# Side-chain changes at a minibinder interface

The target is a bacterial protein annotated as "RNA signal recognition particle 4.5S RNA".

Target sequence: MSHYVDGFVVPVPIGKIDAYRVMAEEAGKIWLEHGALQFIESIADDVKPGKVTSFPQSVQLQEGETVAFSWILYESREQRDAVNAKVMEDPRLKALMEKAEPPFDAKRMFFGGFATIVELARA

Starting minibinder sequence: PPKPTAKQLVRIAYRVYANARSGDDDYGRDVEILERHKKSPKLNLAAYMFVITAINAAREAEAAR

A model of the two together, with the target as the first chain:
Amino acid sequence: MSHYVDGFVVPVPIGKIDAYRVMAEEAGKIWLEHGALQFIESIADDVKPGKVTSFPQSVQLQEGETVAFSWILYESREQRDAVNAKVMEDPRLKALMEKAEPPFDAKRMFFGGFATIVELARA
Amino acid sequence: PPKPTAKQLVRIAYRVYANARSGDDDYGRDVEILERHKKSPKLNLAAYMFVITAINAAREAEAAR
């Protein structure tokens, strides 16, 4: 079986990067505890607009925002589904989803699942 | 009727997710509520992602029938 990836592209207001990081770290620990192999959150550093498309264009990035590019790695599609079911039952995740926090527009974010077709790693 | 709270939307999303995974198809009205309110400013990022995940699980289950 090949590994599996959930990928995320998220517009994040620059003034809310710390709040985003704290939330992502809390969520990431829950995913890893339930069996995810890797949980990565990253913020644009050397990302440019493109002529046809780009990371900024993909989320209709607005002034004062940056883009997060993030993923979760799993053993297989089946393992990913099992991990997500356990994570969704975790009361810590429910608590995170119900926190009051300052609103920011993440509704332009998108995400989805990917089957890996090449898996290379340095030992 | 009053607009749903974030907690109510999360609860509805939870029910949709569970039913879609179990093969229970008793969630059509719940999906409609989620679709109508998925852009509510009351949803934080984690709640928004879960609402979308629940809607997608329902669509996948319907496609598999």
């Amino acid at each position: 079986m090949s590994h599996y990836v959930d990928g995320f592209v998220v517009p994040v207001p620059i003034g809310k990067i710390d709040a985003y990081r704290v939330m992502a770290e809390e969520a990431g620990k829950i995913w890893l505890e339930h069996g995810a192999l890797q949980f990565i959150e990253s913020i644009a550093d050397d990302v440019k607009p493109g002529k046809v498309t780009s990371f900024p264009q993909s989320v209709q990035l607005q002034e004062g925002e940056t883009v997060a590019f993030s993923w979760i790695l799993y053993e297989s599609r089946e393992q990913r589904d099992a991990v997500n079911a356990k994570v969704m039952e975790d009361p810590r995740l429910k608590a995170l989803m119900e926190k009051a926090e300052p609103p920011f527009d993440a509704k332009r974010m998108f995400f989805g699942g990917f089957a890996t077709i090449v898996e290379l790693a340095r030992a | 009727p009053p607009k749903p709270t974030a907690k109510q939307l999360v609860r509805i999303a939870y029910r949709v997710y569970a039913n879609a995974r179990s093969g229970d198809d008793d969630y059509g009205r719940d999906v409609e509520i989620l679709e109508r309110h998925k852009k509510s400013p009351k949803l934080n990022l984690a709640a928004y992602m879960f609402v979308i995940t629940a809607i997608n699980a329902a669509r996948e289950a319907e496609a598999a029938r």

All structures and effects on binding described here are computed predictions, and none has been measured.

## The binder's loop and its neighboring helices

The first variant makes two changes, S40D/Y48R, in the starting design, which serves as the reference until a variant improves on it. The backbone of binder loop residue S40 hydrogen-bonds to target K107, while Y48, on helix 3, bonds to that lysine's backbone and rests against target M109. The resulting binder is predicted to hold the target more loosely than the reference. It has no reliable bound pose, so its contacts are unknown, and neither change can be singled out.

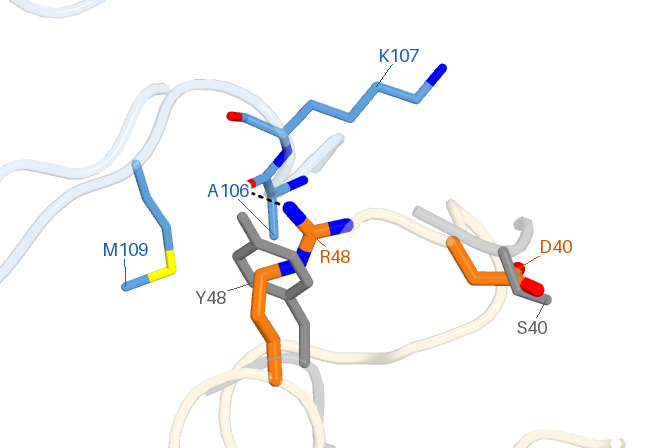
S40D/Y48R is shown near target A106, K107 and M109, with old side chains in gray, new ones in orange and target residues in blue. Only one of the repeated predictions is pictured each time, with dashes for its possible hydrogen bonds; the text counts only contacts that most of the models share.

L43K/I52A replaces a loop leucine that only grazes target K107 and a helix 3 isoleucine that lies against target F111. With both changes applied, predicted binding is greatly reduced. Again the binder cannot be placed with confidence. Alanine may be too short to cover F111, though the new charge in the loop could also be responsible.

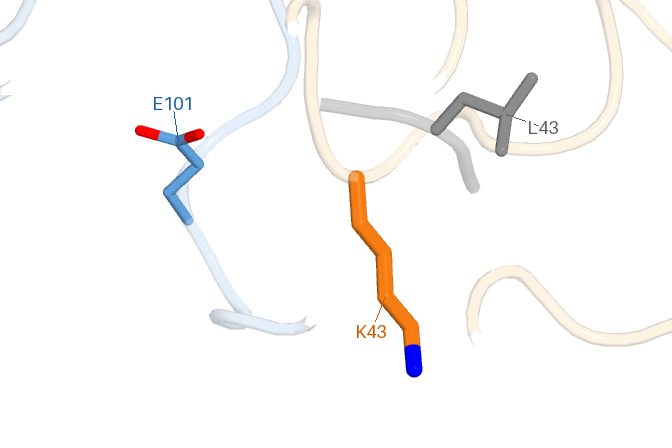
L43K is shown near target E101, with the variant laid onto the reference pose.

R11D/K39D reverses two charges: R11, on helix 1, has no lasting target contact, and K39, in the loop, lies against target K107. The pair is predicted to make a better binder and becomes the reference. D11 forms a salt bridge with target K94, despite the nearby negative charge of target E98, and D39 stays against K107. Acidic side chains plausibly suit these two lysines better than basic ones, although the share of each change is unknown.

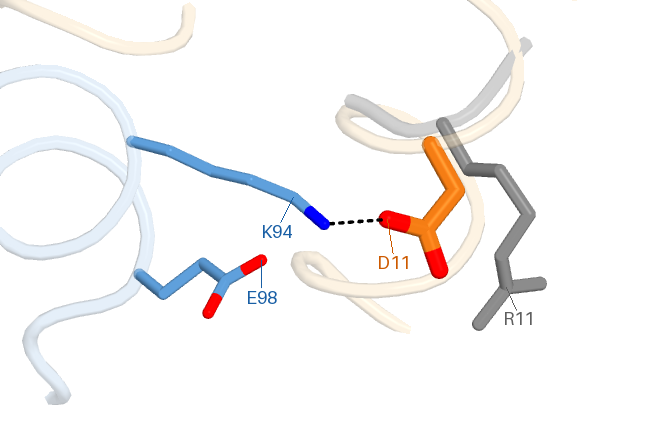
R11D is shown with target K94 and E98.

## Helix 3 and the target's hydrophobic surface

A46L enlarges a helix 3 alanine that touches target M97. Taken on its own, the change is predicted to favor binding, and it is carried forward. L46 keeps M97 and also reaches target L93 and L96. The likely benefit is that leucine buries nonpolar surface on this target helix that a methyl group covers poorly.

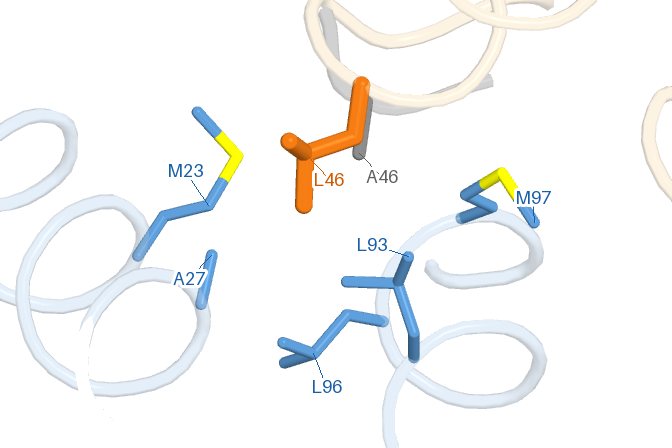
A46L is shown among target M23, A27, L93, L96 and M97.

One turn along helix 3, M49W replaces a methionine lying on the target strand residues F8 and F111. The prediction reads as no real difference in affinity, so M49 stays. Tryptophan keeps both partners and adds target W31, N84 and M88, while binder T53 also meets M88. These extra contacts do not explain the flat result, a reminder that a larger footprint need not be a better one.

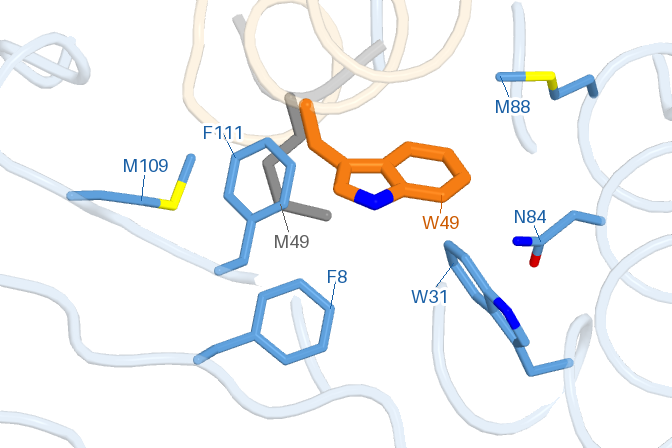
M49W is shown with target F8, W31, N84, M88 and F111.

## Helix 1 and the contacts around target K107

Y14L/Y48R removes two binder tyrosines. Y14, on helix 1, touches target M88 and E89, and Y48 lies along target A106, K107 and M109. Relative to the reference, the pair strengthens the modelled association, and both changes are kept. L14 sits against M88 and target K94, while R48 hydrogen-bonds to the backbone of A106 and still touches K107. Either the aliphatic fit or the new bond could contribute. Y48R also belongs to the weaker first variant, which shows why a pair's outcome cannot be assigned to one member.

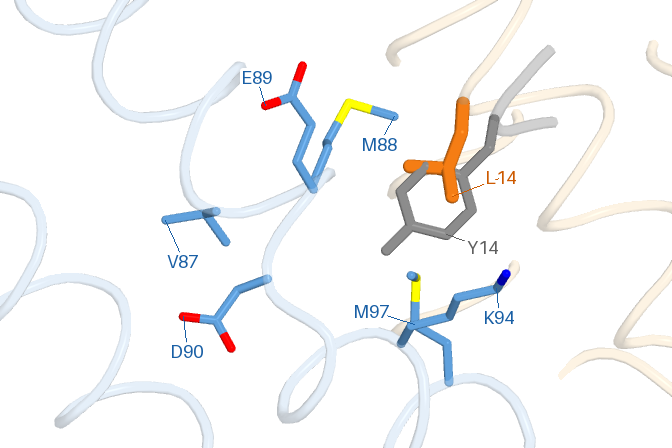
Y14L is shown near target M88, E89, K94 and M97.

K7R alters a helix 1 lysine that touches target E98 and sits near the like charge of target K94. The resulting binder is predicted to be about as tight as the reference, which keeps K7. R7 forms a salt bridge with E98, but such a pair may gain little over leaving both charges in water.

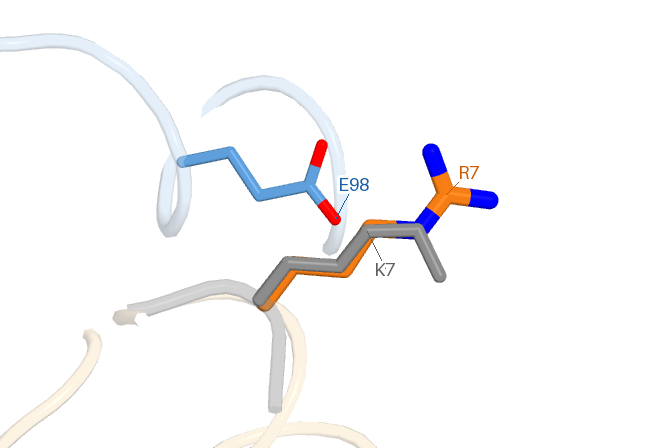
K7R is shown beside target E98.

R48L replaces the arginine that bonds to the backbone of target A106 and leans on target K107. With this change applied, binding is expected to be reduced, and R48 stays. Leucine touches both residues and target M109 but makes no hydrogen bond, and binder Y17 and R21 lose contacts around target D81 and N84. Nonpolar contact alone seems a poor substitute for what arginine supplies.

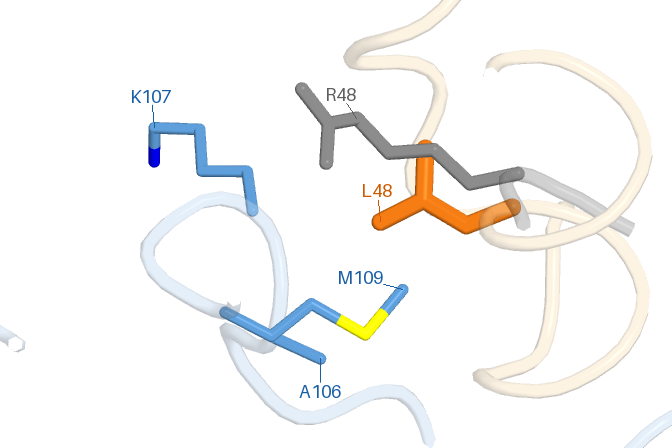
R48L is shown with target A106, K107 and M109.

## Where the loop joins helix 3

D39G/L45V shortens two binder side chains. D39 lies against target K107, and L45, early in helix 3, nestles among the target's V10, Y20, F104, A106 and M109. Against the reference, the pair is predicted to leave a poorer binder and is dropped. G39 scarcely reaches K107, and V45 loses target V10 and Y20. Valine is probably too short to fill this hydrophobic pocket, although a more flexible loop with glycine may add to the cost.

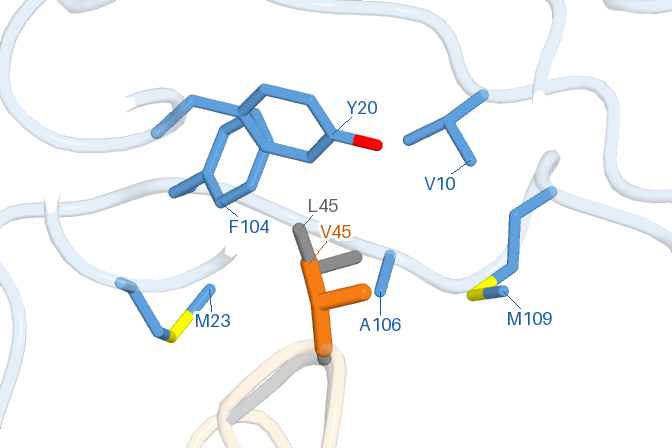
L45V is shown among target V10, Y20, M23, F104, A106 and M109.

N44D/R48Q changes two residues that bond to the target's main chain: loop residue N44 at target L96, M97 and K99, and R48 at target A106. Taken together, the changes are predicted to disfavor binding strongly, and neither is kept. D44 touches target M97 and A100 without any of the asparagine's bonds, while Q48 bonds to the backbone of target K107 instead. Asparagine can donate hydrogen bonds to backbone carbonyls and aspartate cannot, a likely cause that this pair does not isolate.

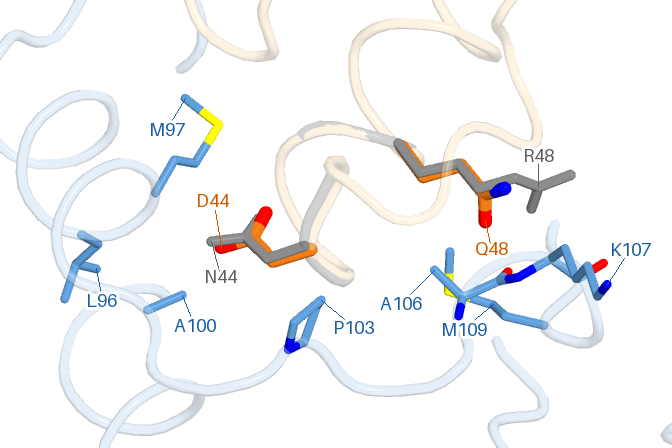
N44D/R48Q is shown near target L96, M97, A100, A106 and K107.

L43E puts an acid in place of a loop leucine that now just brushes target A106. The prediction points to a large loss in affinity, so L43 remains. E43 touches target P103, and helix 1 contacts shift, with binder L14 leaving target K94 for A85 and E89. The local contacts do not explain so large an effect. Since the variant containing L43K also fares badly, leucine may help maintain the loop's shape.

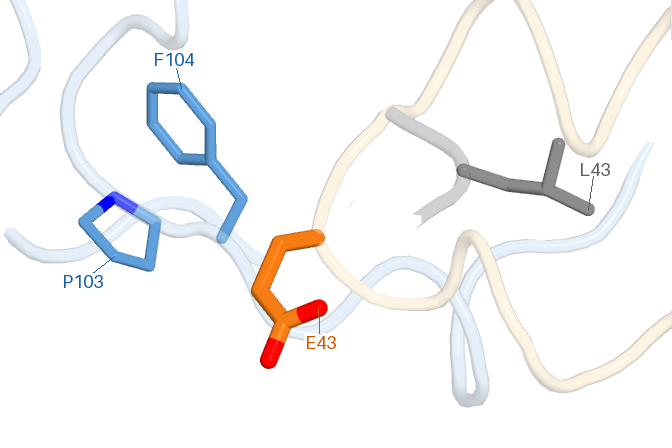
L43E is shown near target P103 and F104, with the reference binder laid onto the variant's pose.

R48D reverses the charge of the binder residue that meets target A106 and K107. Relative to the reference, it weakens the computed association and is set aside. D48 gains a salt bridge with K107 but gives up the bond to A106, and binder Y17 and R21 lose their bonds to the backbone of target D81. As with leucine here, losing backbone bonds appears to outweigh the new contact.

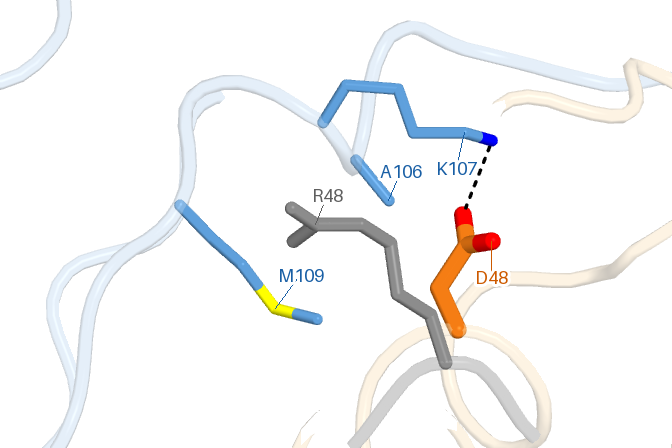
R48D is shown with target A106, K107 and M109.

N44Y changes only the loop asparagine, which bonds to the backbone of target L96, M97 and K99 and touches target E101. The resulting binder is predicted to be far looser than the reference, and N44 is retained. Tyrosine lies along target E101, P102 and P103 with none of those bonds, and binder L45 loses target A106. Together with the aspartate variant, this suggests that the site needs a compact amide.

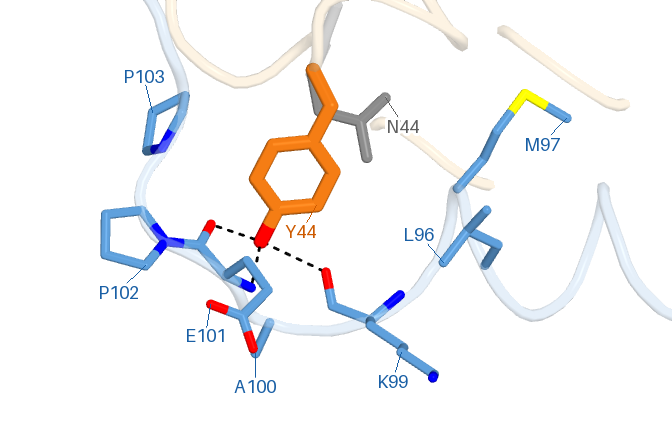
N44Y is shown beside target L96, M97 and K99 through P103.

## Helices 1 and 3 along the target's helical face

V10M/F50Y enlarges two binder residues. V10, on helix 1, touches target K94 and M97, and F50, on helix 3, sits among target W31, M88, L93 and M97. With both applied, predicted binding is reduced, and the reference stands. M10 trades K94 for target E98, and Y50 loses W31 and L93. The added bulk may crowd the interface, or the hydroxyl may suit its nonpolar surroundings poorly.

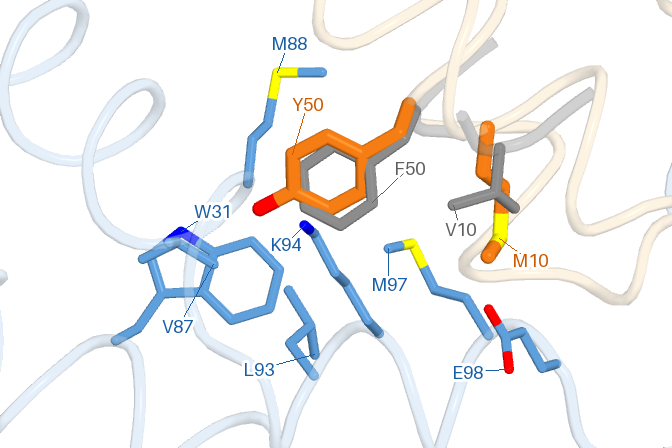
V10M/F50Y is shown with target W31, M88, L93, K94, M97 and E98.

R21E/E60R swaps two charges. On helix 1, R21 bonds to the backbone of target D81 and touches target A85, and on helix 3, E60 forms a salt bridge with target R77. The swap is predicted to give a poorer binder than the reference and is not kept. E21 has no stable target contact, and R60 places a positive charge near R77. Either loss could account for the outcome.

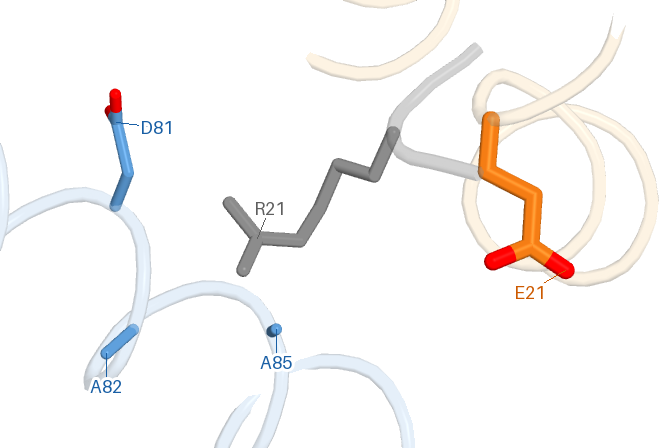
R21E is shown near target D81, A82 and A85.

F50G removes the binder ring that contacts target W31, M88, L93 and M97. Taken on its own, the change is predicted to favor binding, and this variant becomes the reference. G50 makes only glancing contact with M88 and M97, binder V10 gains target E98, and binder Y17 and R21 lose their bonds to the backbone of target D81. The contacts do not explain the gain. One possibility, consistent with the tyrosine variant, is that an aromatic ring is too bulky here.

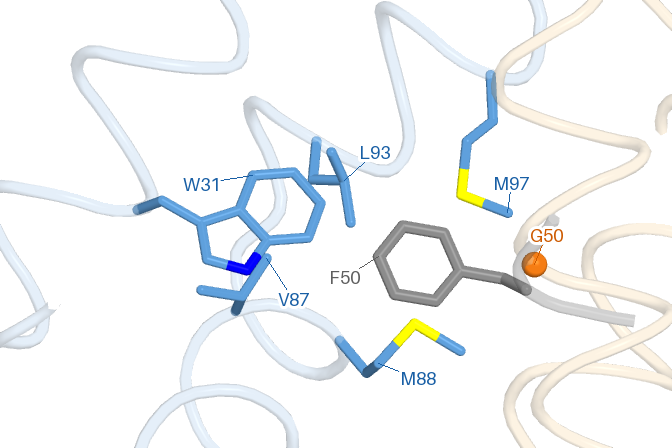
F50G is shown among target W31, V87, M88, L93 and M97.

D11E/A47E lengthens the helix 1 acid paired with target K94 and puts a charge on a helix 3 position that touches target M97. The prediction indicates a large loss in affinity, so both changes are discarded. E11 keeps the salt bridge and E47 still touches M97, but binder N44 exchanges its backbone bond at target L96 for one at A100. Glutamate pressed against a nonpolar methionine is the likelier cause, though it is not tested alone.

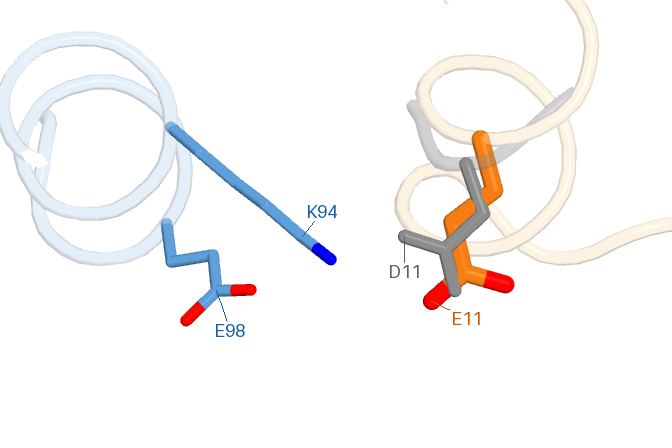
D11E is shown with target K94 and E98.

M49F/A64R alters two helix 3 residues: M49 lies against target F8, W31 and F111, while A64 makes no regular contact with the target. Relative to the reference, the pair leaves the modelled association about the same and is not adopted. F49 meets the same aromatic residues, and R64 finds no lasting partner. Together with the tryptophan variant, this suggests that position 49 accepts several large nonpolar side chains.

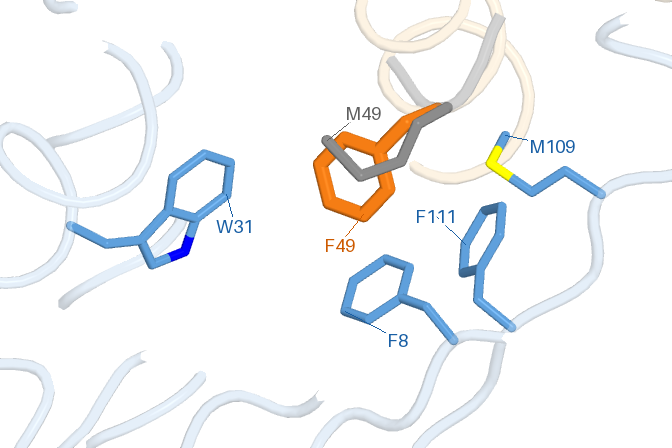
M49F is shown with target F8, W31, M109 and F111.

## The interface as a whole

The best design carries R11D/Y14L/K39D/A46L/Y48R/F50G. It is predicted to bind far better than the starting design, and its interface is modelled with confidence.

Final sequence: PPKPTAKQLVDIALRVYANARSGDDDYGRDVEILERHKDSPKLNLLARMGVITAINAAREAEAAR

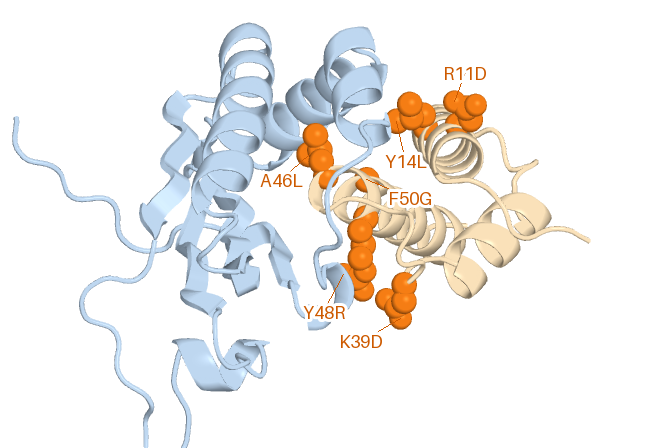
The final complex is shown with the target in pale blue, the binder in pale orange and the side chains that differ from the start as orange spheres.

The predictions favor a hydrophobic face on binder helix 3. Leucine at 45 reaches the pocket at target Y20 and F104, and leucine at 46 covers target M23, A27, L96 and M97. A large nonpolar residue at 49 and isoleucine at 52 meet the aromatic surface around target F111. Size must suit the position, since leucine outperforms alanine at 46, whereas glycine outperforms phenylalanine at 50.

Around this face, they favor side chains that bond to the target's backbone, namely asparagine at binder position 44 and arginine at 48. Evidence from paired changes also supports aspartate at 11 and 39 near target K94 and K107, leucine at 14, arginine at 21, and glutamate at 60 opposite target R77.

The changes to avoid most are those in the variants with the largest predicted losses: replacing binder N44 or putting a charge at 43 and, less certainly because they occur only in pairs, placing glutamate at 47 or trimming I52. An added contact or salt bridge does not by itself improve predicted binding, particularly when it displaces a hydrogen bond to the target's backbone.